# Reshaping a nanobody against a bacterial GRAM domain-containing protein

The target, a bacterial GRAM domain-containing protein (possibly one domain of it): MAKSILYHLFGFGKIPKRYRSDIEKEGVIFQDEGLAIVLRYRNFRAPNAYYGRKISLIVGSVVLTKNRFACYRGNIIPPVFEVPVEHKAFKAFDFSIDDKARLRVVIDAPAFQEGWKGTIDCRIPSENARKFLRFLTIAKP

The starting binder, a 114-residue nanobody: DVQLQESGGGLVQAGGSLRLSCAASGSLSSFFLVGWWRQAPGKEREFVARISSNGGTLLADSVKGRFTISIDSAENTLALQMNRLKPEDTAVYYCFALFRDEYWGQGTQVTVSS

The site on the target combined a helix (Lys131, Arg134, Phe135, Ile138, Ala139), strand residues (Ile29, Leu64, Thr65) and loops (Gly27, Val28, Lys66, Val85, Glu86, Lys140, Pro141). The binder met it with its three variable loops, CDR1, CDR2 and CDR3. Numbering runs sequentially along each chain, without an antibody scheme.

Every structure and outcome here reflects a prediction model's view of the interface rather than a laboratory measurement. Each design was made from, and compared with, the best one so far, called the working design.

## CDR1 and CDR3 at the hydrophobic patch

The first design combined S29D, F31Y, F32Y and L33G in CDR1, and the predicted effect on binding was strongly unfavorable. The binder's Phe32 had rested on the target's Ile29, Leu64, Val85, Phe135 and Ala139, and its Leu33 on Ile138 and Ala139. The mutant could not be placed reliably. Adding a hydroxyl to one hydrophobic side chain and deleting its neighbor may have spoiled this patch, though Asp29 or Tyr31 could share the blame.

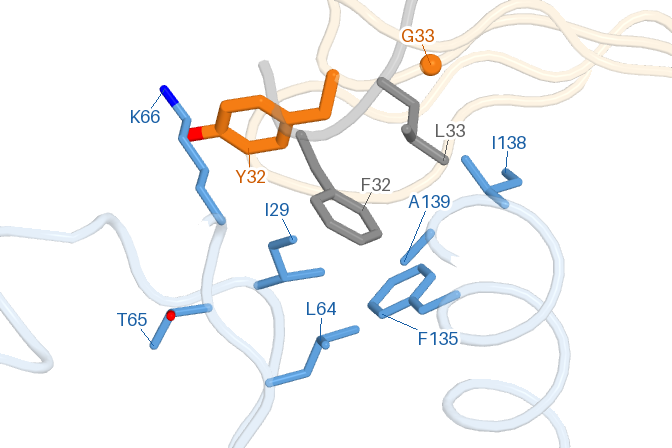
F32Y and L33G near target Ile29, Leu64, Phe135 and Ile138, with old side chains gray, new ones orange and target residues blue. In every panel, a dashed line is a polar contact in that particular model; the description keeps to bonds found in a majority of the models.

The F96H, F99M mutant, altered in CDR3, looked like an improvement in the predictions. Met99 kept the phenylalanine's contacts with the target's Val28, Ile29 and Lys66 and also reached Gly27, perhaps because a flexible chain followed that surface more closely. His96 only grazed Ile138, where Phe96 had packed. Elsewhere, the binder's Ser53 met Lys66 and its Asn54 hydrogen-bonded to Glu86, while Phe32 lost Leu64, Val85 and Phe135. Neither mutation could be credited alone, and both entered the working design.

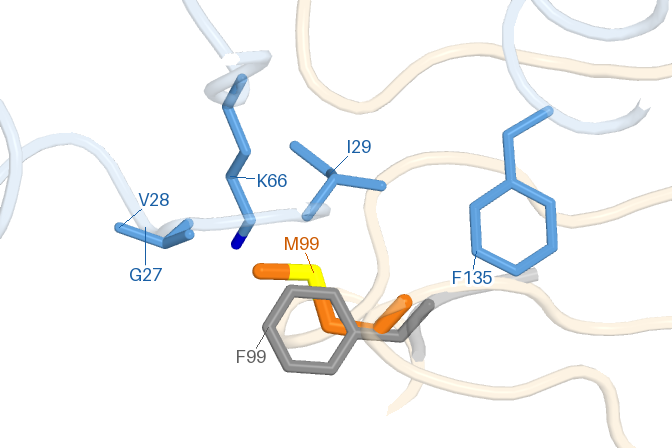
F99M beside the target's Gly27, Val28, Ile29, Lys66 and Phe135.

## Along the target's helix

With F31A, R50P, L58Y and E102R, the binder was predicted to grip the target far worse. No dependable binding arrangement emerged. In CDR3, Glu102 had formed a salt bridge with the target's Arg134, so arginine there would set like charges together. Proline in CDR2 also removed the side chain through which Arg50 bonded to the target's Ala139 backbone. Either could have hurt, as could changing Leu58, which lay against Pro141, or Phe31, which skimmed Lys66.

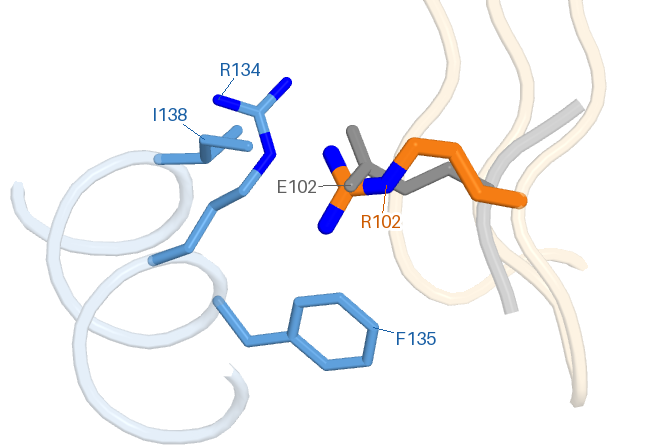
E102R, laid onto the earlier design's pose, with target Arg134, Phe135 and Ile138.

The S29R, R50Y variant's predicted affinity sank far below the working design's. The binder's Ser29 had made a backbone hydrogen bond to the target's Lys66, and Arg50 had reached the Ala139 backbone, but the model now found no convincing pose. A positive charge near Lys66, or a stiff ring replacing a flexible hydrogen-bond donor, might explain this.

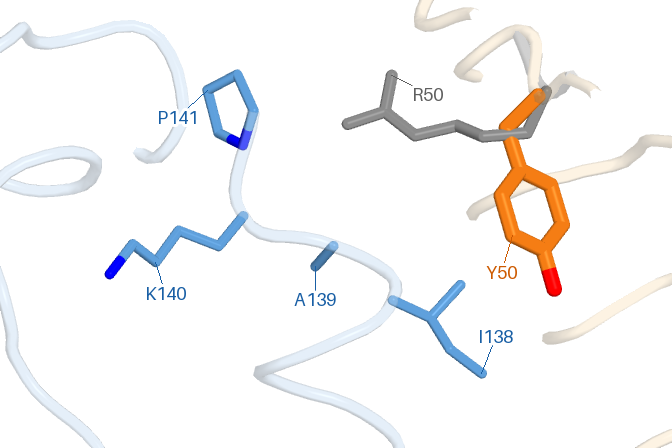
R50Y, laid onto the earlier design's pose, near target Ile138, Ala139, Lys140 and Pro141.

Pairing F31L with L98I was computed to be very unfavorable for binding. Leu31, like Phe31, hardly met the target's Lys66. In CDR3, Leu98 had spanned Phe135 and Ile138 on the target's helix, whereas Ile98 held only Phe135. The binder also lost its Ser53 and Leu58 contacts, although Phe32 regained Leu64. Isoleucine branches closer to the backbone than leucine and may have fitted less well, but it was not tested alone.

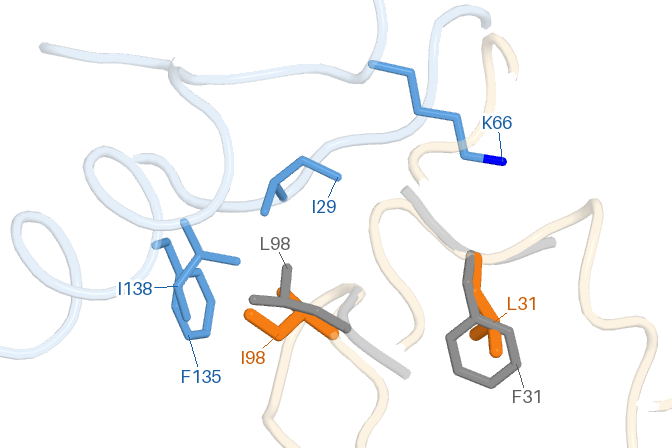
L98I and F31L with the target's Ile29, Lys66, Phe135 and Ile138.

The S52Y mutant looked like a step backward in the model. Ser52 in CDR2 had no stable contact, and tyrosine gained a hydrogen bond to the target's Ile138 backbone. However, the binder's Arg50 lost its bond to Ala139, Leu33 came off that same residue, and framework Trp37 left Ile138. With these neighbors, the ring apparently displaced more than it added.

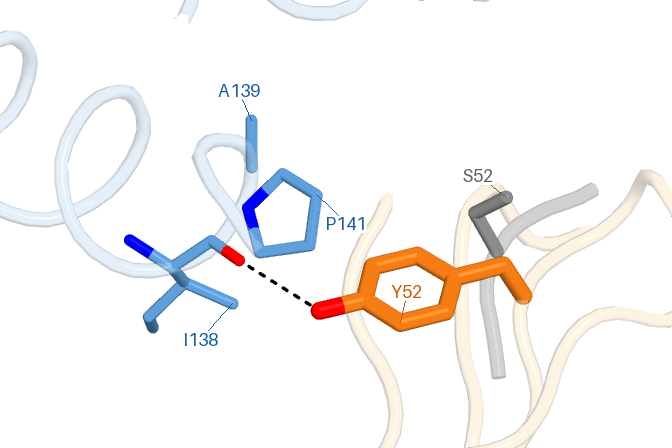
S52Y near the target's Ile138, Ala139 and Pro141.

## Around the target's Ile29 and Lys66

With S29T and F32S, the modelled grip on the target was much weaker, and the binder's position became uncertain. Its Phe32 had covered the target's Ile29, Lys66 and Ala139, a span too wide for a small polar serine. That seemed the likelier cause, although threonine might have disturbed the backbone bond from position 29 to Lys66.

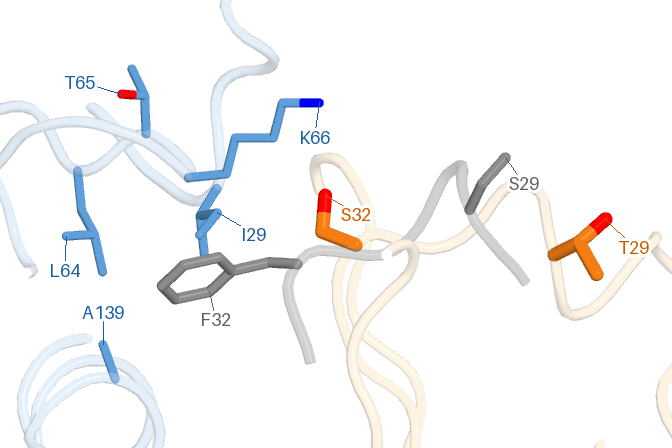
F32S and S29T with target Ile29, Leu64, Thr65, Lys66 and Ala139.

The expected affinity of the S30E, R100Y variant fell well below that of the working design. Both positions kept their backbone hydrogen bonds, Glu30 in CDR1 to the target's Lys66 and Tyr100 in CDR3 to Lys131. The arginine's packing against Val28 disappeared, but that modest change did not readily explain so large a drop.

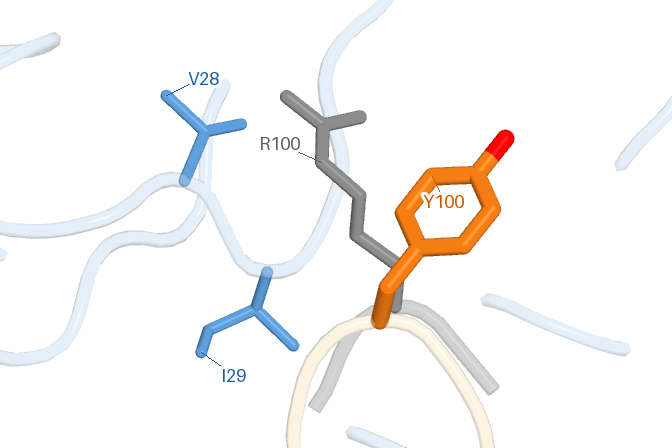
R100Y beside the target's Val28 and Ile29.

Combining S30T with R100Y was also strongly unfavorable for predicted binding. The binder had bonded to the target's Lys66 and Lys131 through these positions, and now had no trustworthy pose. Tyr100 was common to this design and the previous one, which cast suspicion on it, but Ser30 had changed both times too.

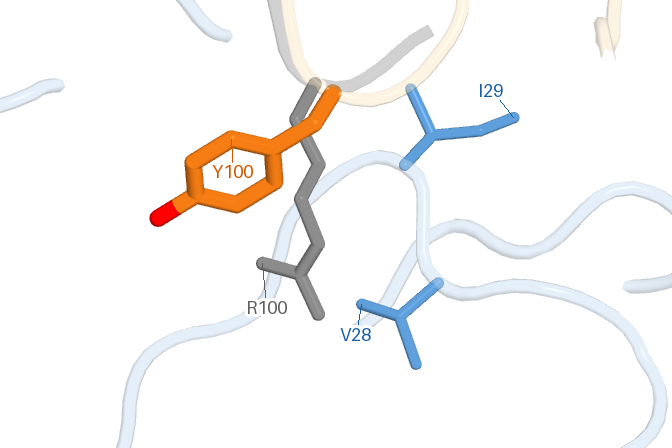
R100Y, from the design with S30T, near target Val28 and Ile29.

The F32N mutant looked like a major setback in the predictions. The contacts of the binder's Phe32 with the target's Ile29, Lys66 and Ala139 gave way to an uncertain placement. As a single mutation, this showed that position 32 mattered in itself. A short polar amide presumably could not replace a broad nonpolar ring.

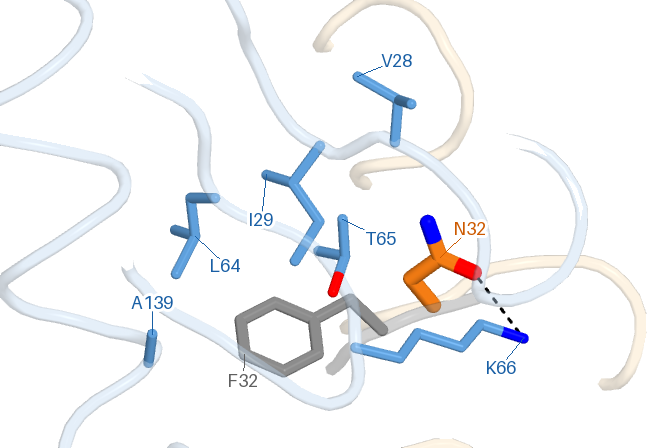
F32N among the target's Val28, Ile29, Leu64, Thr65, Lys66 and Ala139.

With F32S and L98V, the binder was expected to hold the target far less well. The model could not settle on a complex. Serine removed the ring lying on the target's Ile29, while valine shortened the side chain that had reached Phe135 and Ile138. Both probably left hydrophobic surface uncovered.

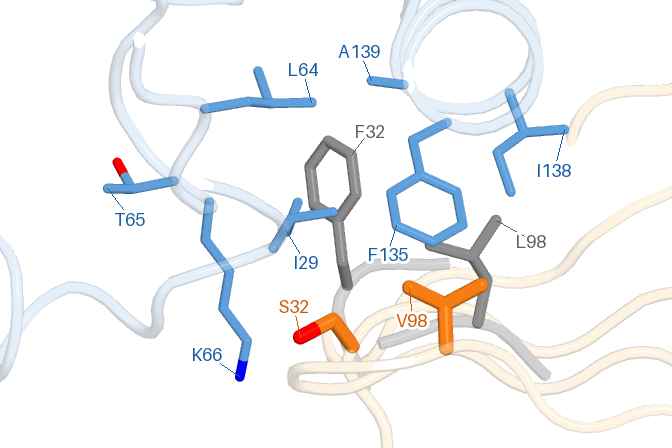
F32S and L98V with target residues including Ile29, Lys66, Phe135 and Ile138.

## CDR2 between Glu86 and the end of the helix

The predicted affinity of the R50K, S52Y, N54S, G56N variant rose above the working design's. Lys50 bonded to the target's backbone at Ile138 and Lys140, where arginine had reached Ala139. Tyr52 packed against Glu86 and bonded to the backbone of Ala139 and Lys140. Ser54 kept a hydrogen bond to Glu86 while giving up the one to Lys66, and Asn56 added a bond and packing at Glu86, where glycine had made no stable contact. The binder's Phe32 regained Val85 and His96 settled on Ile138, although Leu33 lost Ala139 and Trp37 lost Ile138.

Helix ends expose backbone carbonyls, which, like a glutamate, welcome hydrogen-bond donors. Since S52Y alone had scored worse, its new neighbors probably let the ring sit differently, perhaps because lysine is slimmer than arginine. All four mutations were carried forward.

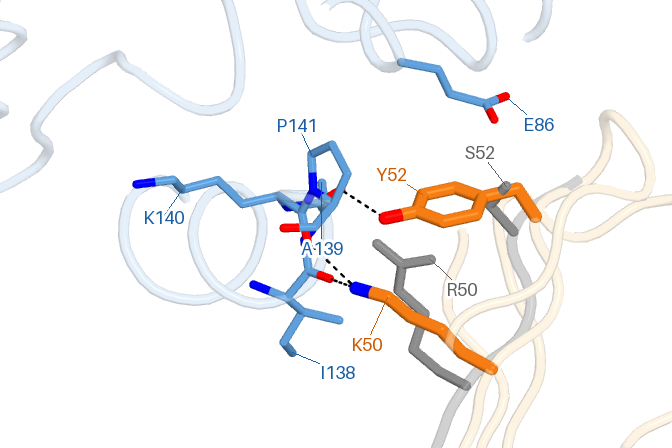
R50K and S52Y with the target's Glu86, Ile138, Ala139, Lys140 and Pro141.

## Across the binder's loops

The F31W, R100A pair was very unfavorable for computed binding. Trp31 merely brushed the target's Lys66, as phenylalanine had. Ala100 preserved the backbone bond to Lys131 but lost Val28, and the binder's neighboring Asp101 lost a salt bridge with Lys131. Arginine may have helped hold CDR3 in shape, though an effect of the bulky tryptophan could not be excluded.

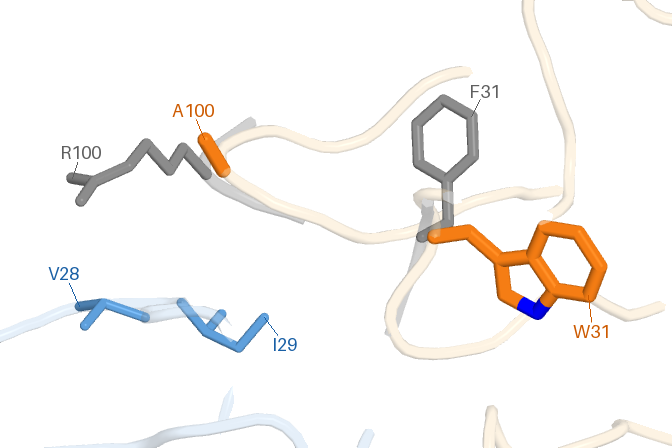
R100A and F31W with the target's Val28 and Ile29.

The S30Y, L58Y, L98W, M99K mutant looked like a long step backward in the model. It had no reliable pose. The binder's Met99 had lain against the target's Gly27, Val28, Ile29 and Lys66, so lysine brought a charge to a largely nonpolar spot beside another lysine. Larger rings might also have crowded Phe135 and Ile138 at position 98, Pro141 at position 58, or Lys66 at position 30.

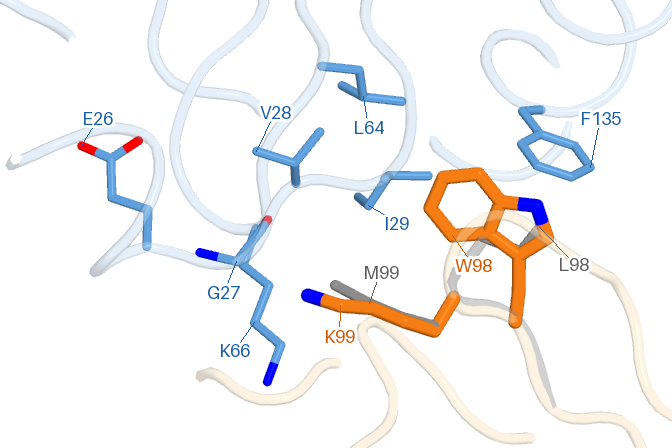
M99K and L98W, laid onto the earlier design's pose, near target Val28, Ile29, Lys66 and Phe135.

With S30T and S53L, the predicted grip was far poorer, and the binder could not be located with confidence. Both of its serines had touched the target's Lys66, Ser30 through a backbone bond and Ser53 through packing. There may have been little room for larger side chains around that lysine.

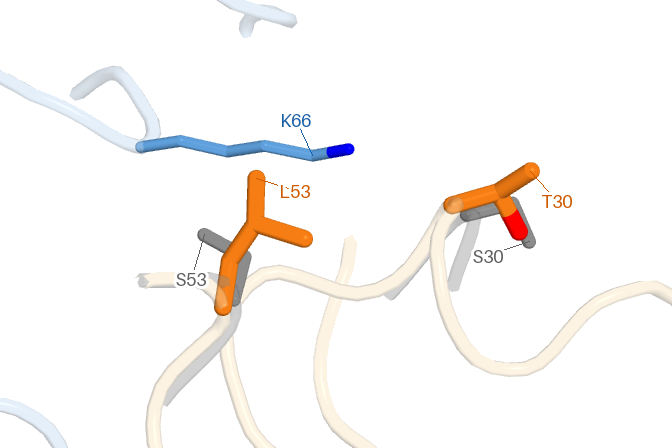
S30T and S53L around the target's Lys66.

The L33I variant's computed affinity climbed above the working design's. In CDR1, Leu33 had been touching only the target's Ile138, while Ile33 packed on both Ile138 and Ala139. The two side chains have the same size and hydrophobic character, so the gain probably came from a shape better matched to the helix. This mutation joined the working design.

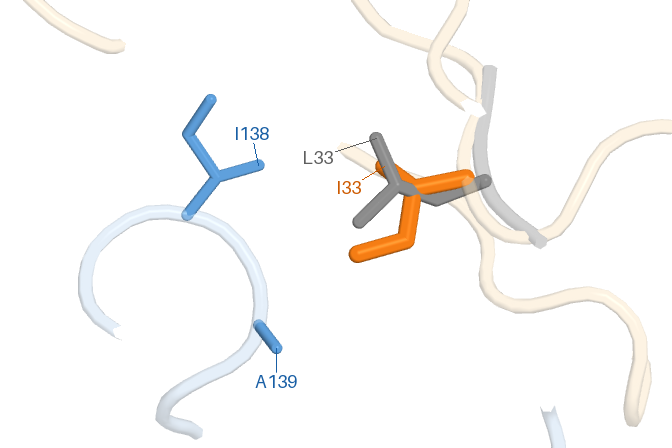
L33I against the target's Ile138 and Ala139.

Together, S53R, S54A, N56Q and R100Y were strongly unfavorable for predicted binding. No credible pose remained. In the binder, arginine replaced the serine next to the target's positive Lys66, alanine removed a hydroxyl that bonded to Glu86, and glutamine lengthened another Glu86 partner. Position 100, whose backbone had bonded to Lys131, again lost its arginine. The individual effects could not be separated.

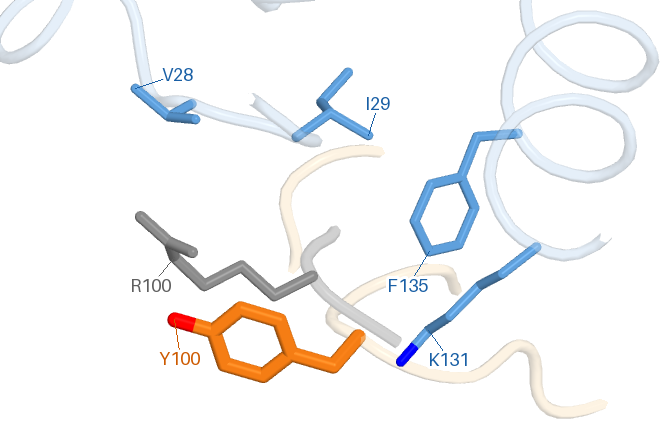
R100Y with the target's Val28, Ile29, Lys131 and Phe135.

## What the target asks of a binder

The best design overall carried L33I, R50K, S52Y, N54S, G56N, F96H and F99M. It was predicted to bind far better than the starting nanobody, with a confidently modelled interface.

Its sequence: DVQLQESGGGLVQAGGSLRLSCAASGSLSSFFIVGWWRQAPGKEREFVAKIYSSGNTLLADSVKGRFTISIDSAENTLALQMNRLKPEDTAVYYCHALMRDEYWGQGTQVTVSS

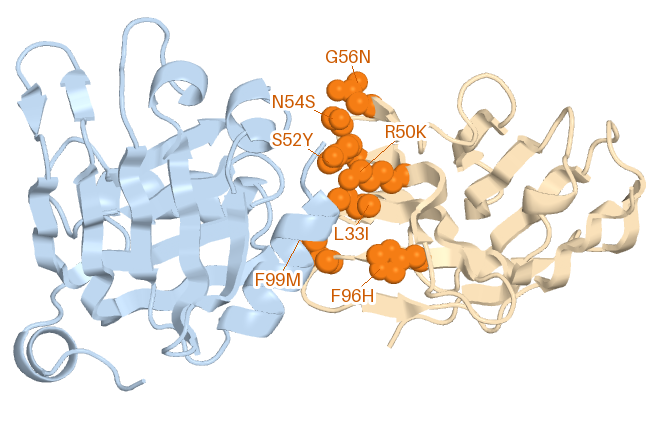
The whole final complex, with the target pale blue, the binder pale orange and side chains that differ from the start as orange spheres.

The predictions favored a hydrophobic center on the binder: Phe32 over the target's Ile29, Val85 and Ala139, Ile33 and Leu98 against the helix, and a flexible Met99 beside Gly27 and Ile29. His96 and Leu58 added packing on Ile138 and Pro141. The evidence was most direct at positions 32 and 33, where single mutations were tested.

Around that center, they favored hydrogen-bond donors in CDR2, taken as a set: Lys50 and Tyr52 for the target's backbone at the helix end, and Ser54 and Asn56 for Glu86. They also favored keeping small serines at positions 30 and 53 near Lys66, an acidic Glu102 opposite Arg134, and Arg100.

The clearest things to avoid were a small polar residue at position 32 and Tyr52 without its accompanying CDR2 mutations. Designs that reshaped Leu98, replaced Ser29, Phe31 or Arg100, or put positive charge near the target's Lys66 or Arg134 were also predicted to bind much worse, but those mutations always came with others, so they are less certain warnings.